Mutating a minibinder against a Schlafen AlbA-2 domain protein

The target is a Schlafen AlbA-2 domain-containing protein from a candidate division WOR-3 bacterium.

Target sequence: MREEQDIEFKKEWRNEHLKTIVSFANTEGGVMYIGIDDNGRAVTLSNIKKLLEDIPNTIRNKLQITPSVKIEEKDDREVIKITVNSSDFPVFLDGKINIRSGSTTQELKGSELTNFLLEKTGET

Starting binder sequence: QFFEDSSEFTKEFREEFRDFRRYSPGLNPKKVEQAEKFFRNILKTFEADDSELIGEIFKRLIRRIARQ

Modelled complex:
Amino acid sequence: MREEQDIEFKKEWRNEHLKTIVSFANTEGGVMYIGIDDNGRAVTLSNIKKLLEDIPNTIRNKLQITPSVKIEEKDDREVIKITVNSSDFPVFLDGKINIRSGSTTQELKGSELTNFLLEKTGET
Amino acid sequence: QFFEDSSEFTKEFREEFRDFRRYSPGLNPKKVEQAEKFFRNILKTFEADDSELIGEIFKRLIRRIARQ
């Protein structure tokens, strides 16, 4: 299974995935698919209609950003595609800043956090 | 829990942002709202000991949104 800096596969939605969503917003954006297993195959999602409501609501409430959340077909099944654009200003999750580093999500602390905040507010 | 309070430090920055908004009417209101929400998180995250950092962030933020 390979994920990239801007692409993430998840078998199911969990609120812990908000860290990855915010990390996309804080770097170059990205896409998270819900309903794809570790082998890259679509799985059957229960309650897709509810997820299409809950996912964007949770992201807006916790991160104060608006994602694109759409259904796509893969392997004759429906999966959810969450598209997150790079944010103009750093996005916090519970008072913390997460960024994308390779295919992983990292929390910034100390001088890395300070430098990130100064860089992102000083861009031309 | 108590709302993030009325420290004189935080109050001054809120007032400066309001004045900036009042005297800069051509700005994109959505961008200004996003910047204000970001700065509110800065004020919640950092303390008065970080006043130089907070001040520099504020200055850069205002300059950036004024260019839009």
């Amino acid at each position: 299974m390979r994920e990239e800096q801007d692409i993430e596969f998840k078998k199911e939605w969990r609120n812990e995935h908000l860290k990855t969503i915010v990390s996309f917003a804080n770097t170059e954006g990205g896409v998270m698919y819900i309903g794809i297993d570790d082998n890259g195959r679509a799985v059957t999602l229960s309650n897709i209609k509810k997820l299409l409501e809950d996912i964007p609501n949770t992201i807006r409430n916790k991160l104060q950003i608006t994602p694109s959340v759409k259904i796509e077909e893969k392997d004759d099944r429906e999966v959810i595609k969450i598209t997150v654009n790079s944010s103009d200003f750093p996005v916090f999750l519970d008072g913390k800043i997460n960024i994308r580093s390779g295919s992983t999500t990292q929390e910034l602390k100390g001088s890395e956090l300070t430098n990130f905040l100064l860089e992102k507010t000083g861009e031309t | 829990q108590f709302f993030e309070d009325s420290s004189e430090f935080t109050k001054e920055f809120r007032e400066e942002f309001r004045d900036f908004r009042r005297y800069s009417p051509g700005l994109n209101p959505k961008k200004v709202e996003q910047a204000e929400k970001f700065f509110r998180n800065i004020l919640k995250t950092f303390e008065a000991d970080d006043s130089e950092l907070i001040g520099e962030i504020f200055k850069r933020l205002i300059r950036r949104i004024a260019r839009q």

All structures and outcomes described here are model predictions, and none comes from an experiment.

The binder's K31, in its second helix, forms a salt bridge with the target's loop residue D88. Is the K31Y mutant predicted to bind more strongly than the starting design? Yes, and it becomes the incumbent, the best design so far. Tyrosine gives up the salt bridge but lies against both D88 and the target's F89, so its ring may offer more than the charge pair did.

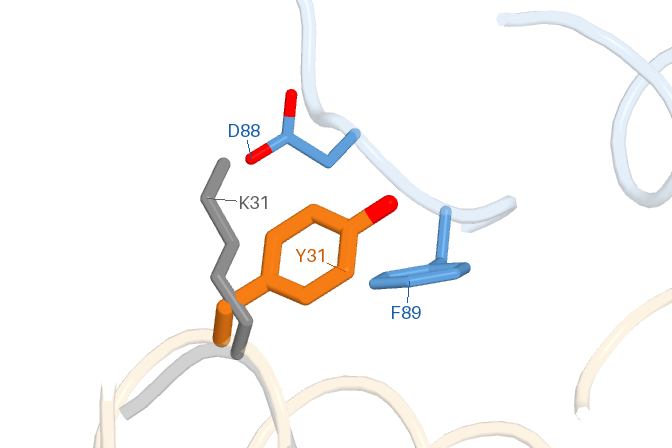
K31Y beside the target's D88 and F89, with the old side chain gray, the new one orange and target residues blue. In every panel, a dashed line is a polar contact in that particular model; only those that persist from model to model count as bonds in the text.

The binder's F38 rests among the target's F89, P90, F92 and L117, while R60, in the third helix, touches target residues L118, T121 and G122 and hydrogen-bonds to the L118 backbone. Would you classify F38W+R60V as affinity-enhancing, affinity-reducing or neutral? Sharply affinity-reducing, by prediction, with no reliable bound arrangement. Tryptophan may be too bulky or valine too short, but their effects cannot be separated.

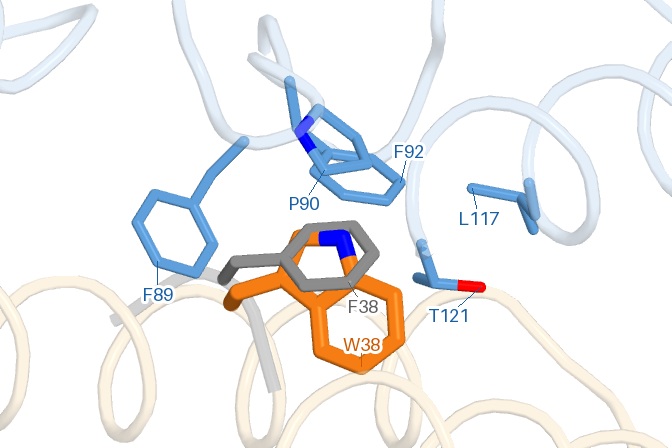
F38W with the target's F89, P90, F92, L117 and T121.

K37H+R60L+R64K changes R60 along with K37, which touches the target's Q64, and R64, which meets the target's F89 and hydrogen-bonds to its backbone at D88, K120 and E123. Which word fits the predicted binding, stronger or weaker? Stronger, and all three mutations carry forward. H37 still touches Q64, K64 keeps the bonds to D88 and E123, and L60 keeps arginine's neighbors without its hydrogen bond. Leucine plausibly suits the greasy surface around L118, though no single mutation can take the credit.

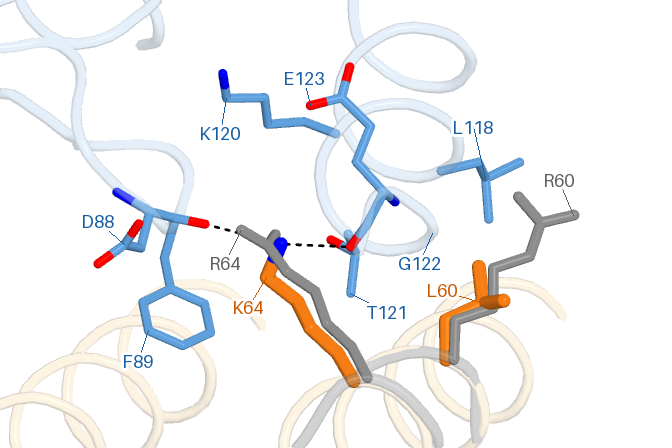
R64K and R60L with the target's D88, F89, L118 and K120 through E123.

Y31K+L61M removes the tyrosine from the target's D88 and F89 and replaces a third-helix leucine touching F89 and T121. Is this mutant a stronger binder in the model? Yes, and it takes over as incumbent. The restored K31 only grazes the target, and M61 stays on F89. Binder K64 gains backbone hydrogen bonds to K120 and T121, while binder residues Q34, F38 and T45 lose some contact. Flexible methionine may let the helix settle differently, although it is not tested alone.

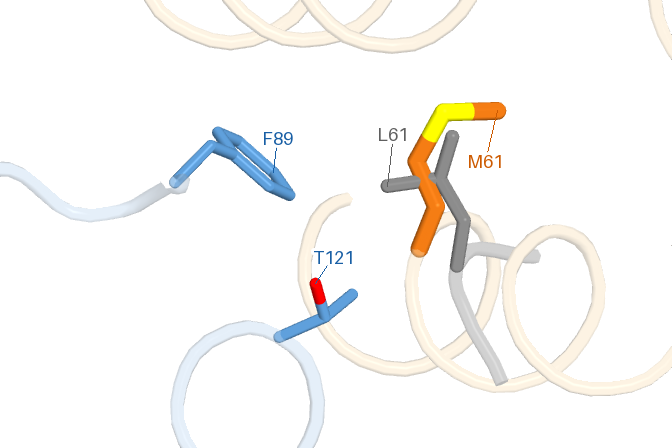
L61M beside the target's F89 and T121.

In K30Q+F38V+D49L, neither K30 nor the loop residue D49 has a lasting target contact, whereas F38 now touches the target's F89, P90, F92 and T121. Does the model make this mutant affinity-enhancing, affinity-reducing or neutral? Strongly affinity-reducing. Q30 and L49 stay clear of the target, V38 reaches only P90, and the binder's E56 and L60 lose hold of the target's L118. The missing ring is the likeliest cause, though the companion mutations leave room for doubt.

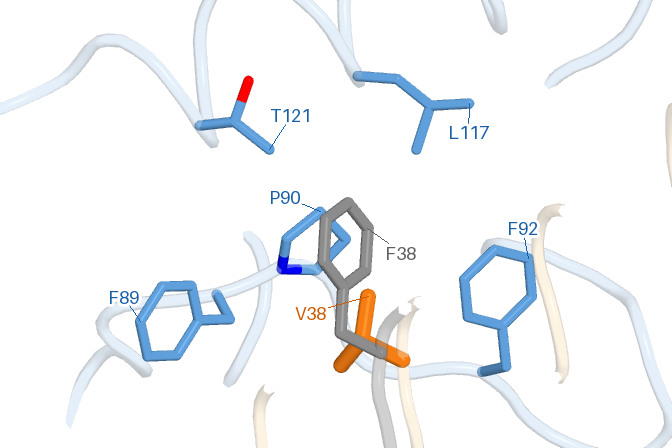
F38V with the target's F89, P90, F92, L117 and T121.

F38K+M61D replaces two binder residues that both lean on the target's F89. Is the expected binding stronger or weaker? Much weaker, and the model cannot place the binder with any certainty. Both mutations put a charge against nonpolar surface, where shedding water would probably be costly.

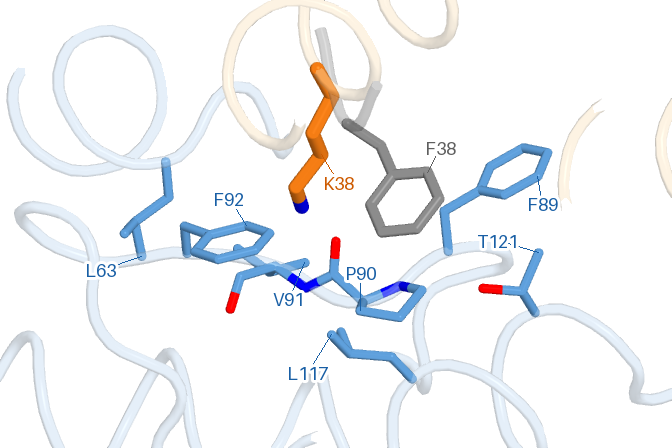
F38K laid onto the earlier design's pose, with the target's L63, F89 through F92, L117 and T121.

K30Q+V32I alters two second-helix residues that have no persistent contact with the target. Is it predicted to be a stronger binder? No, it binds about as well in the model, and the incumbent stays. The new side chains make no lasting contact either, which probably explains the tie.

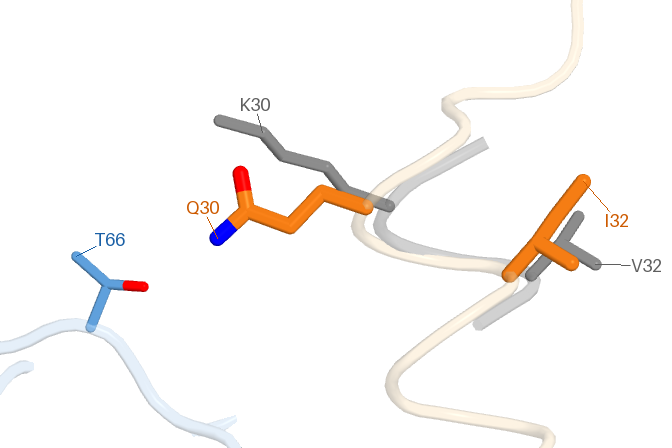
K30Q and V32I with the target's T66.

E8R+L53K changes E8, in the first helix and off the interface, and L53, in the third helix against the target's T114 and L118. How would you classify its predicted effect on affinity? Heavily affinity-reducing, with no dependable complex. Lysine probably suits this patch of target helix less than leucine does, but the charge reversal at position 8 could also disturb the binder.

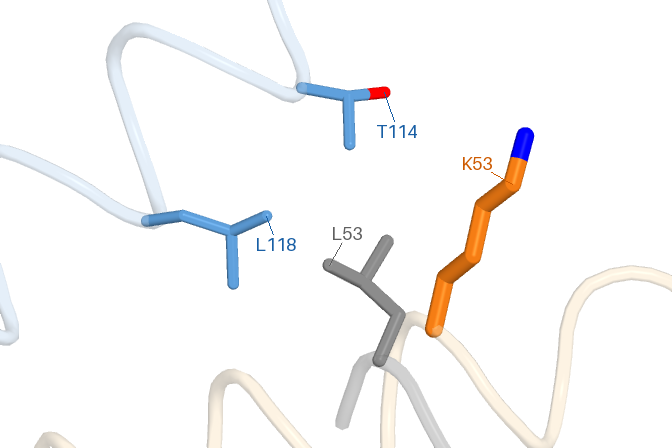
L53K beside the target's T114 and L118.

F38V by itself takes the ring away from the target's F89, P90, F92 and T121. Stronger or weaker, as modelled? Far weaker. Valine again reaches only P90, and the binder's I42 loses the target's L117. A renewed salt bridge from binder K31 to target D88 does not compensate. This mutation is enough to account for the earlier K30Q+F38V+D49L result, and it suggests that being hydrophobic is insufficient here without reach.

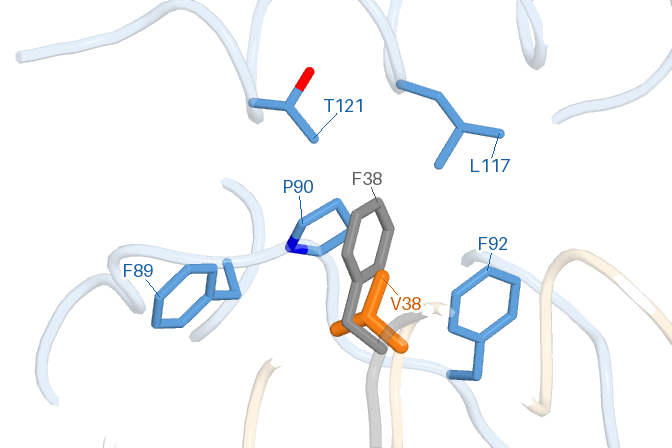
F38V among the target's F89, P90, F92, L117 and T121.

In Q34R+A35V+K64H, the binder's Q34 only brushes the target, A35 sits against the target's F89, and K64 hydrogen-bonds to the target backbone at D88, K120, T121 and E123. Is a stronger binder predicted? No, a much weaker one, with no trustworthy placement. Histidine may be unable to reproduce lysine's bonds, and valine may crowd F89, but any of the three mutations could be responsible.

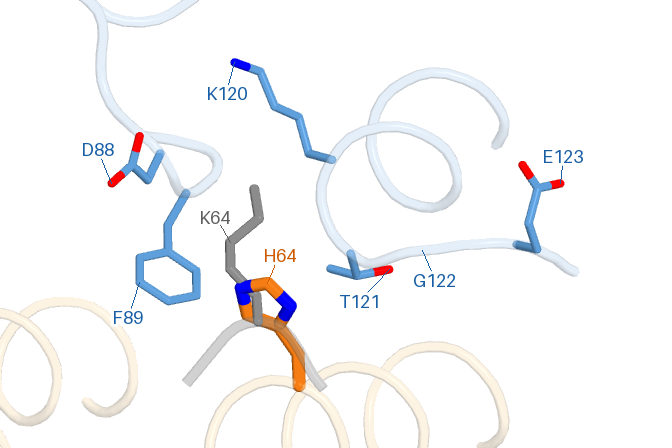
K64H with the target's D88, F89 and K120 through E123.

I57V shortens a third-helix side chain that touches the target's L117. Is the computed effect affinity-enhancing, affinity-reducing or neutral? Neutral, so isoleucine stays. V57 only skims the target's L117, L118 and T121, while the binder's T45 gains contact with the target's F92. The close fit at position 57 seems to contribute little, or the small shift offsets its loss.

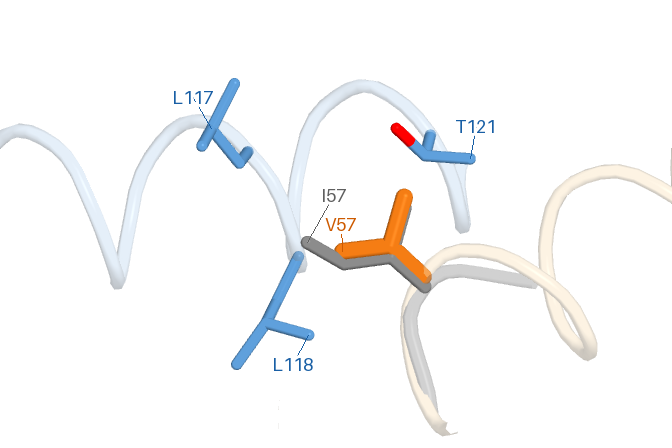
I57V near the target's L117, L118 and T121.

K30Q, now alone, removes a positive charge from a binder position with no regular target partner. Would you call the predicted binding stronger or weaker? Neither; about equal, and the mutation is not kept. Glutamine finds no partner either, in keeping with the tie for K30Q+V32I.

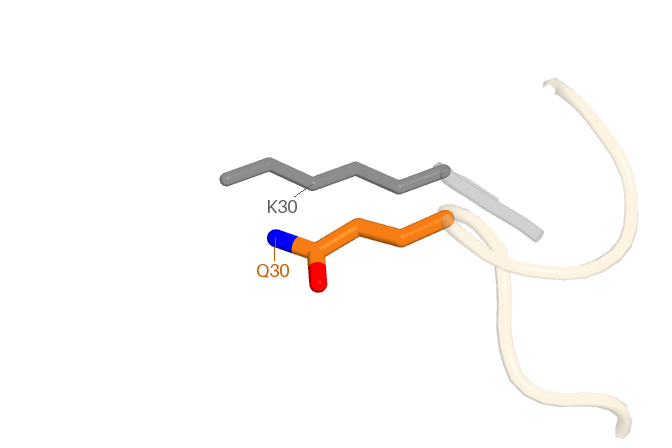
K30Q, with no target residue near enough to draw.

T45D+L53F changes T45, in light contact with the target's F92 and G95, and L53, which lies on the target's T114 and L118. Does the model see a stronger binder? No, a far weaker one, for which it finds no convincing complex. Aspartate brings a charge close to F92, and phenylalanine may not fit leucine's space. Both replacements of L53 fare badly, but each comes with another mutation.

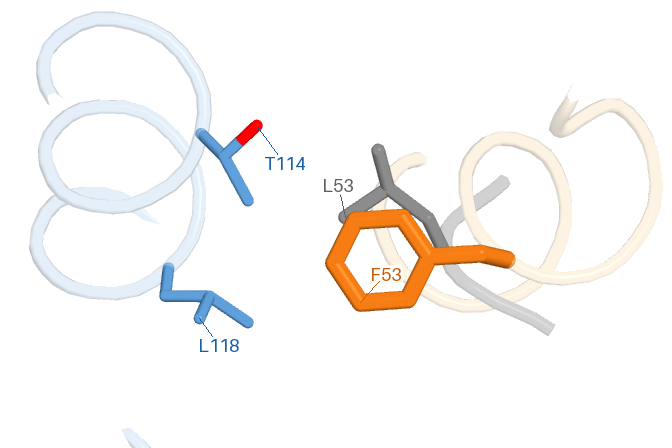
L53F beside the target's T114 and L118.

K31L+F38M replaces the lysine that grazes the target's D88 and F89, together with the ring that meets F89, P90, F92 and T121. Which class is expected: affinity-enhancing, affinity-reducing or neutral? Neutral, and the incumbent holds. L31 settles against D88 and F89, and M38 retains F89 and P90. Long, nonpolar methionine may substitute for the ring better than valine does, although a gain from L31 could be hiding a loss.

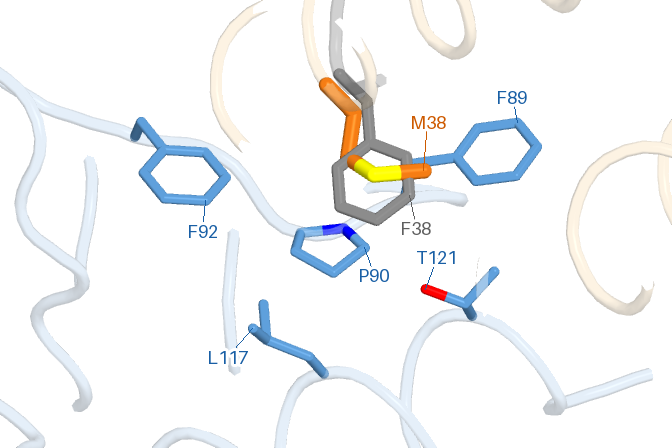
F38M with the target's F89, P90, F92, L117 and T121.

P29A replaces a proline in the binder's second helix that has no sustained contact with the target. Is the modelled binding stronger or weaker? Neither; it is about the same, and proline stays. Alanine also remains off the interface, and any change in backbone flexibility seems to matter little.

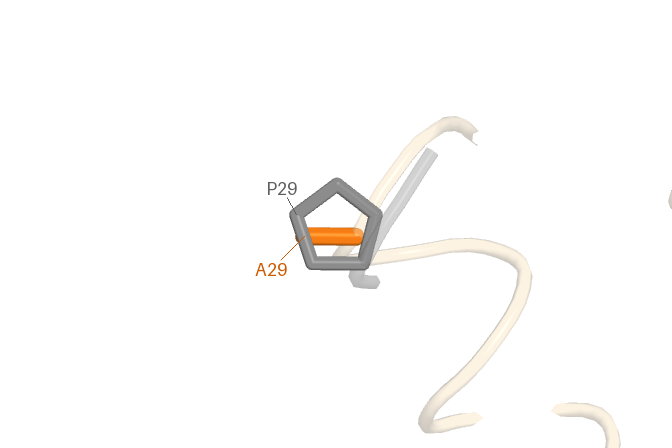
P29A, with no target residue close enough to show.

E16A removes a negative charge from the binder's first helix, at a position not engaged with the target. Is this mutant predicted to bind more strongly? No, about as well, so it is set aside. A16 makes no lasting contact. The binder's T45 picks up the target's F92, as it does with I57V, again without evident benefit.

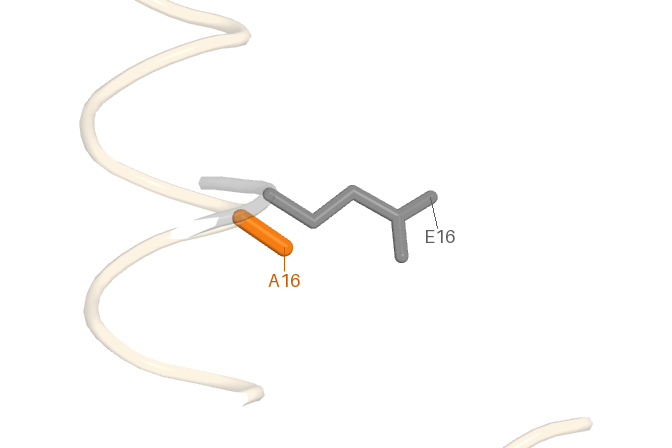
E16A, with no target residue within drawing range.

L60F+K64G changes the leucine lying on the target's L118, T121 and G122, and the lysine bonded to the target's backbone. How should its predicted effect on affinity be classified? Markedly affinity-reducing. F60 shifts onto the target's F89, P90, K120 and T121, while G64 hardly reaches F89 and loses lysine's hydrogen bonds. The binder's L53 also lets go of T114, and its E56 of L118. The lost bonds are a likely cause, and glycine may loosen the helix too.

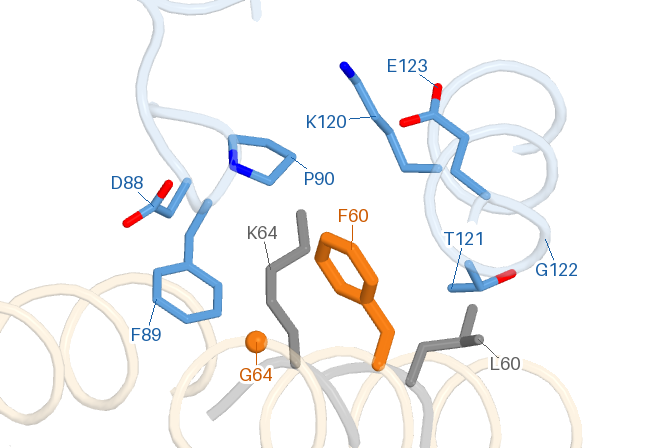
L60F and K64G with the target's D88, F89, P90 and K120 through E123.

F38N+L60K replaces the ring beside the target's F89, P90 and F92, and the leucine beside its L118. Which word suits the expected binding, stronger or weaker? Weaker by a wide margin, with the binding arrangement left uncertain. Small, polar asparagine is the likelier culprit, since shortening position 38 is already known to hurt the prediction and position 60 accommodates a charged arginine in the starting design.

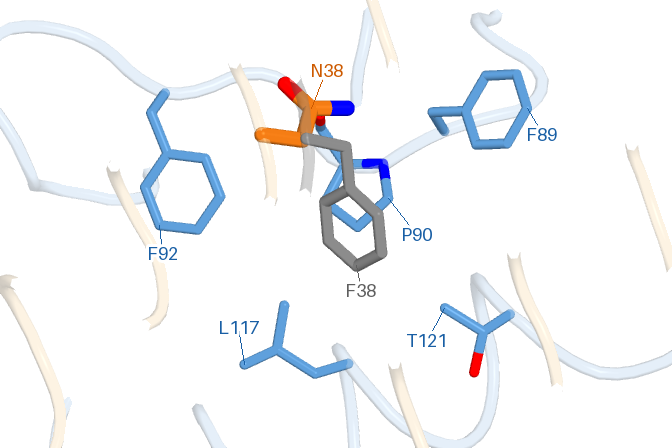
F38N with the target's F89, P90, F92, L117 and T121.

L60Q+K64G again changes the leucine on the target's L118, T121 and G122 and the backbone-bonding lysine. Is it a stronger binder by prediction? No, it is far weaker. Q60 keeps T121 and G122 but loses L118, and G64 only brushes F89 and T121. A new hydrogen bond from binder R67 to the target's G122 backbone does not rescue it. The two K64G mutants together point to the lysine's importance, though both also lack L60.

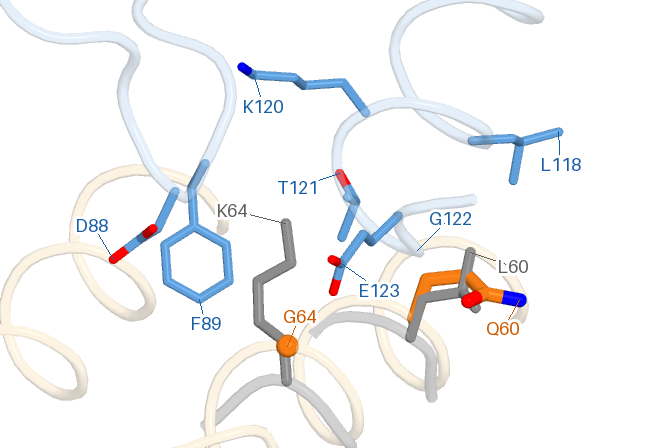
K64G and L60Q with the target's D88, F89, L118 and K120 through E123.

The best design overall is therefore the incumbent established by Y31K+L61M. It differs from the start by K37H+R60L+L61M+R64K and is predicted to bind far better, with a confidently modelled interface.

Final binder sequence: QFFEDSSEFTKEFREEFRDFRRYSPGLNPKKVEQAEHFFRNILKTFEADDSELIGEIFKLMIRKIARQ

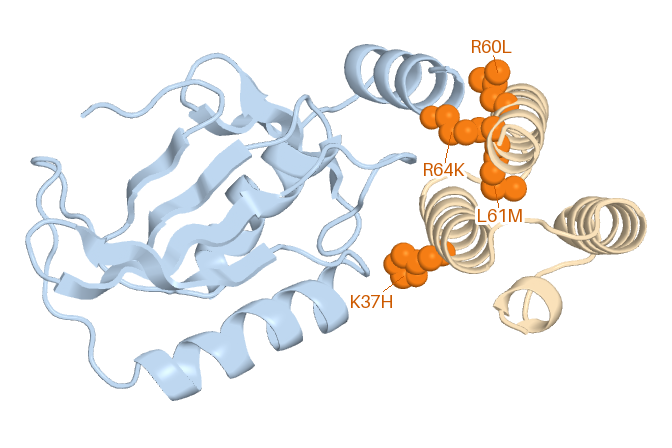
The whole final complex, with the target pale blue, the binder pale orange and side chains that differ from the start as orange spheres.

The predictions favor a binder that covers two neighboring, largely nonpolar surfaces on this target: the loop bearing F89, P90 and F92, and the helix bearing T114, L117, L118 and T121. Binder position 38 bridges them and has the clearest requirement, a long hydrophobic side chain. Phenylalanine serves well, methionine is tolerated alongside L31, and valine is too short. Around it, the binder's A35 and M61 meet F89, N41 and I42 meet F92, and I42, F46 and I57 cover L117, with valine also acceptable at 57. Leucines at binder positions 53 and 60 are favored against L118, as is a lysine at 64 that hydrogen-bonds to the target backbone at D88, K120, T121 and E123. Outside position 38, these preferences rest mostly on combined mutations or on modelled contacts.

The predictions argue against shrinking position 38 and, less directly, against tryptophan or polar residues there, glycine or histidine at 64, lysine or phenylalanine at 53, and aspartate at 45 or 61. A salt bridge from binder position 31 to the target's D88 appears dispensable, and the mutations tried at binder positions 16, 29, 30 and 32 leave predicted binding about where it was.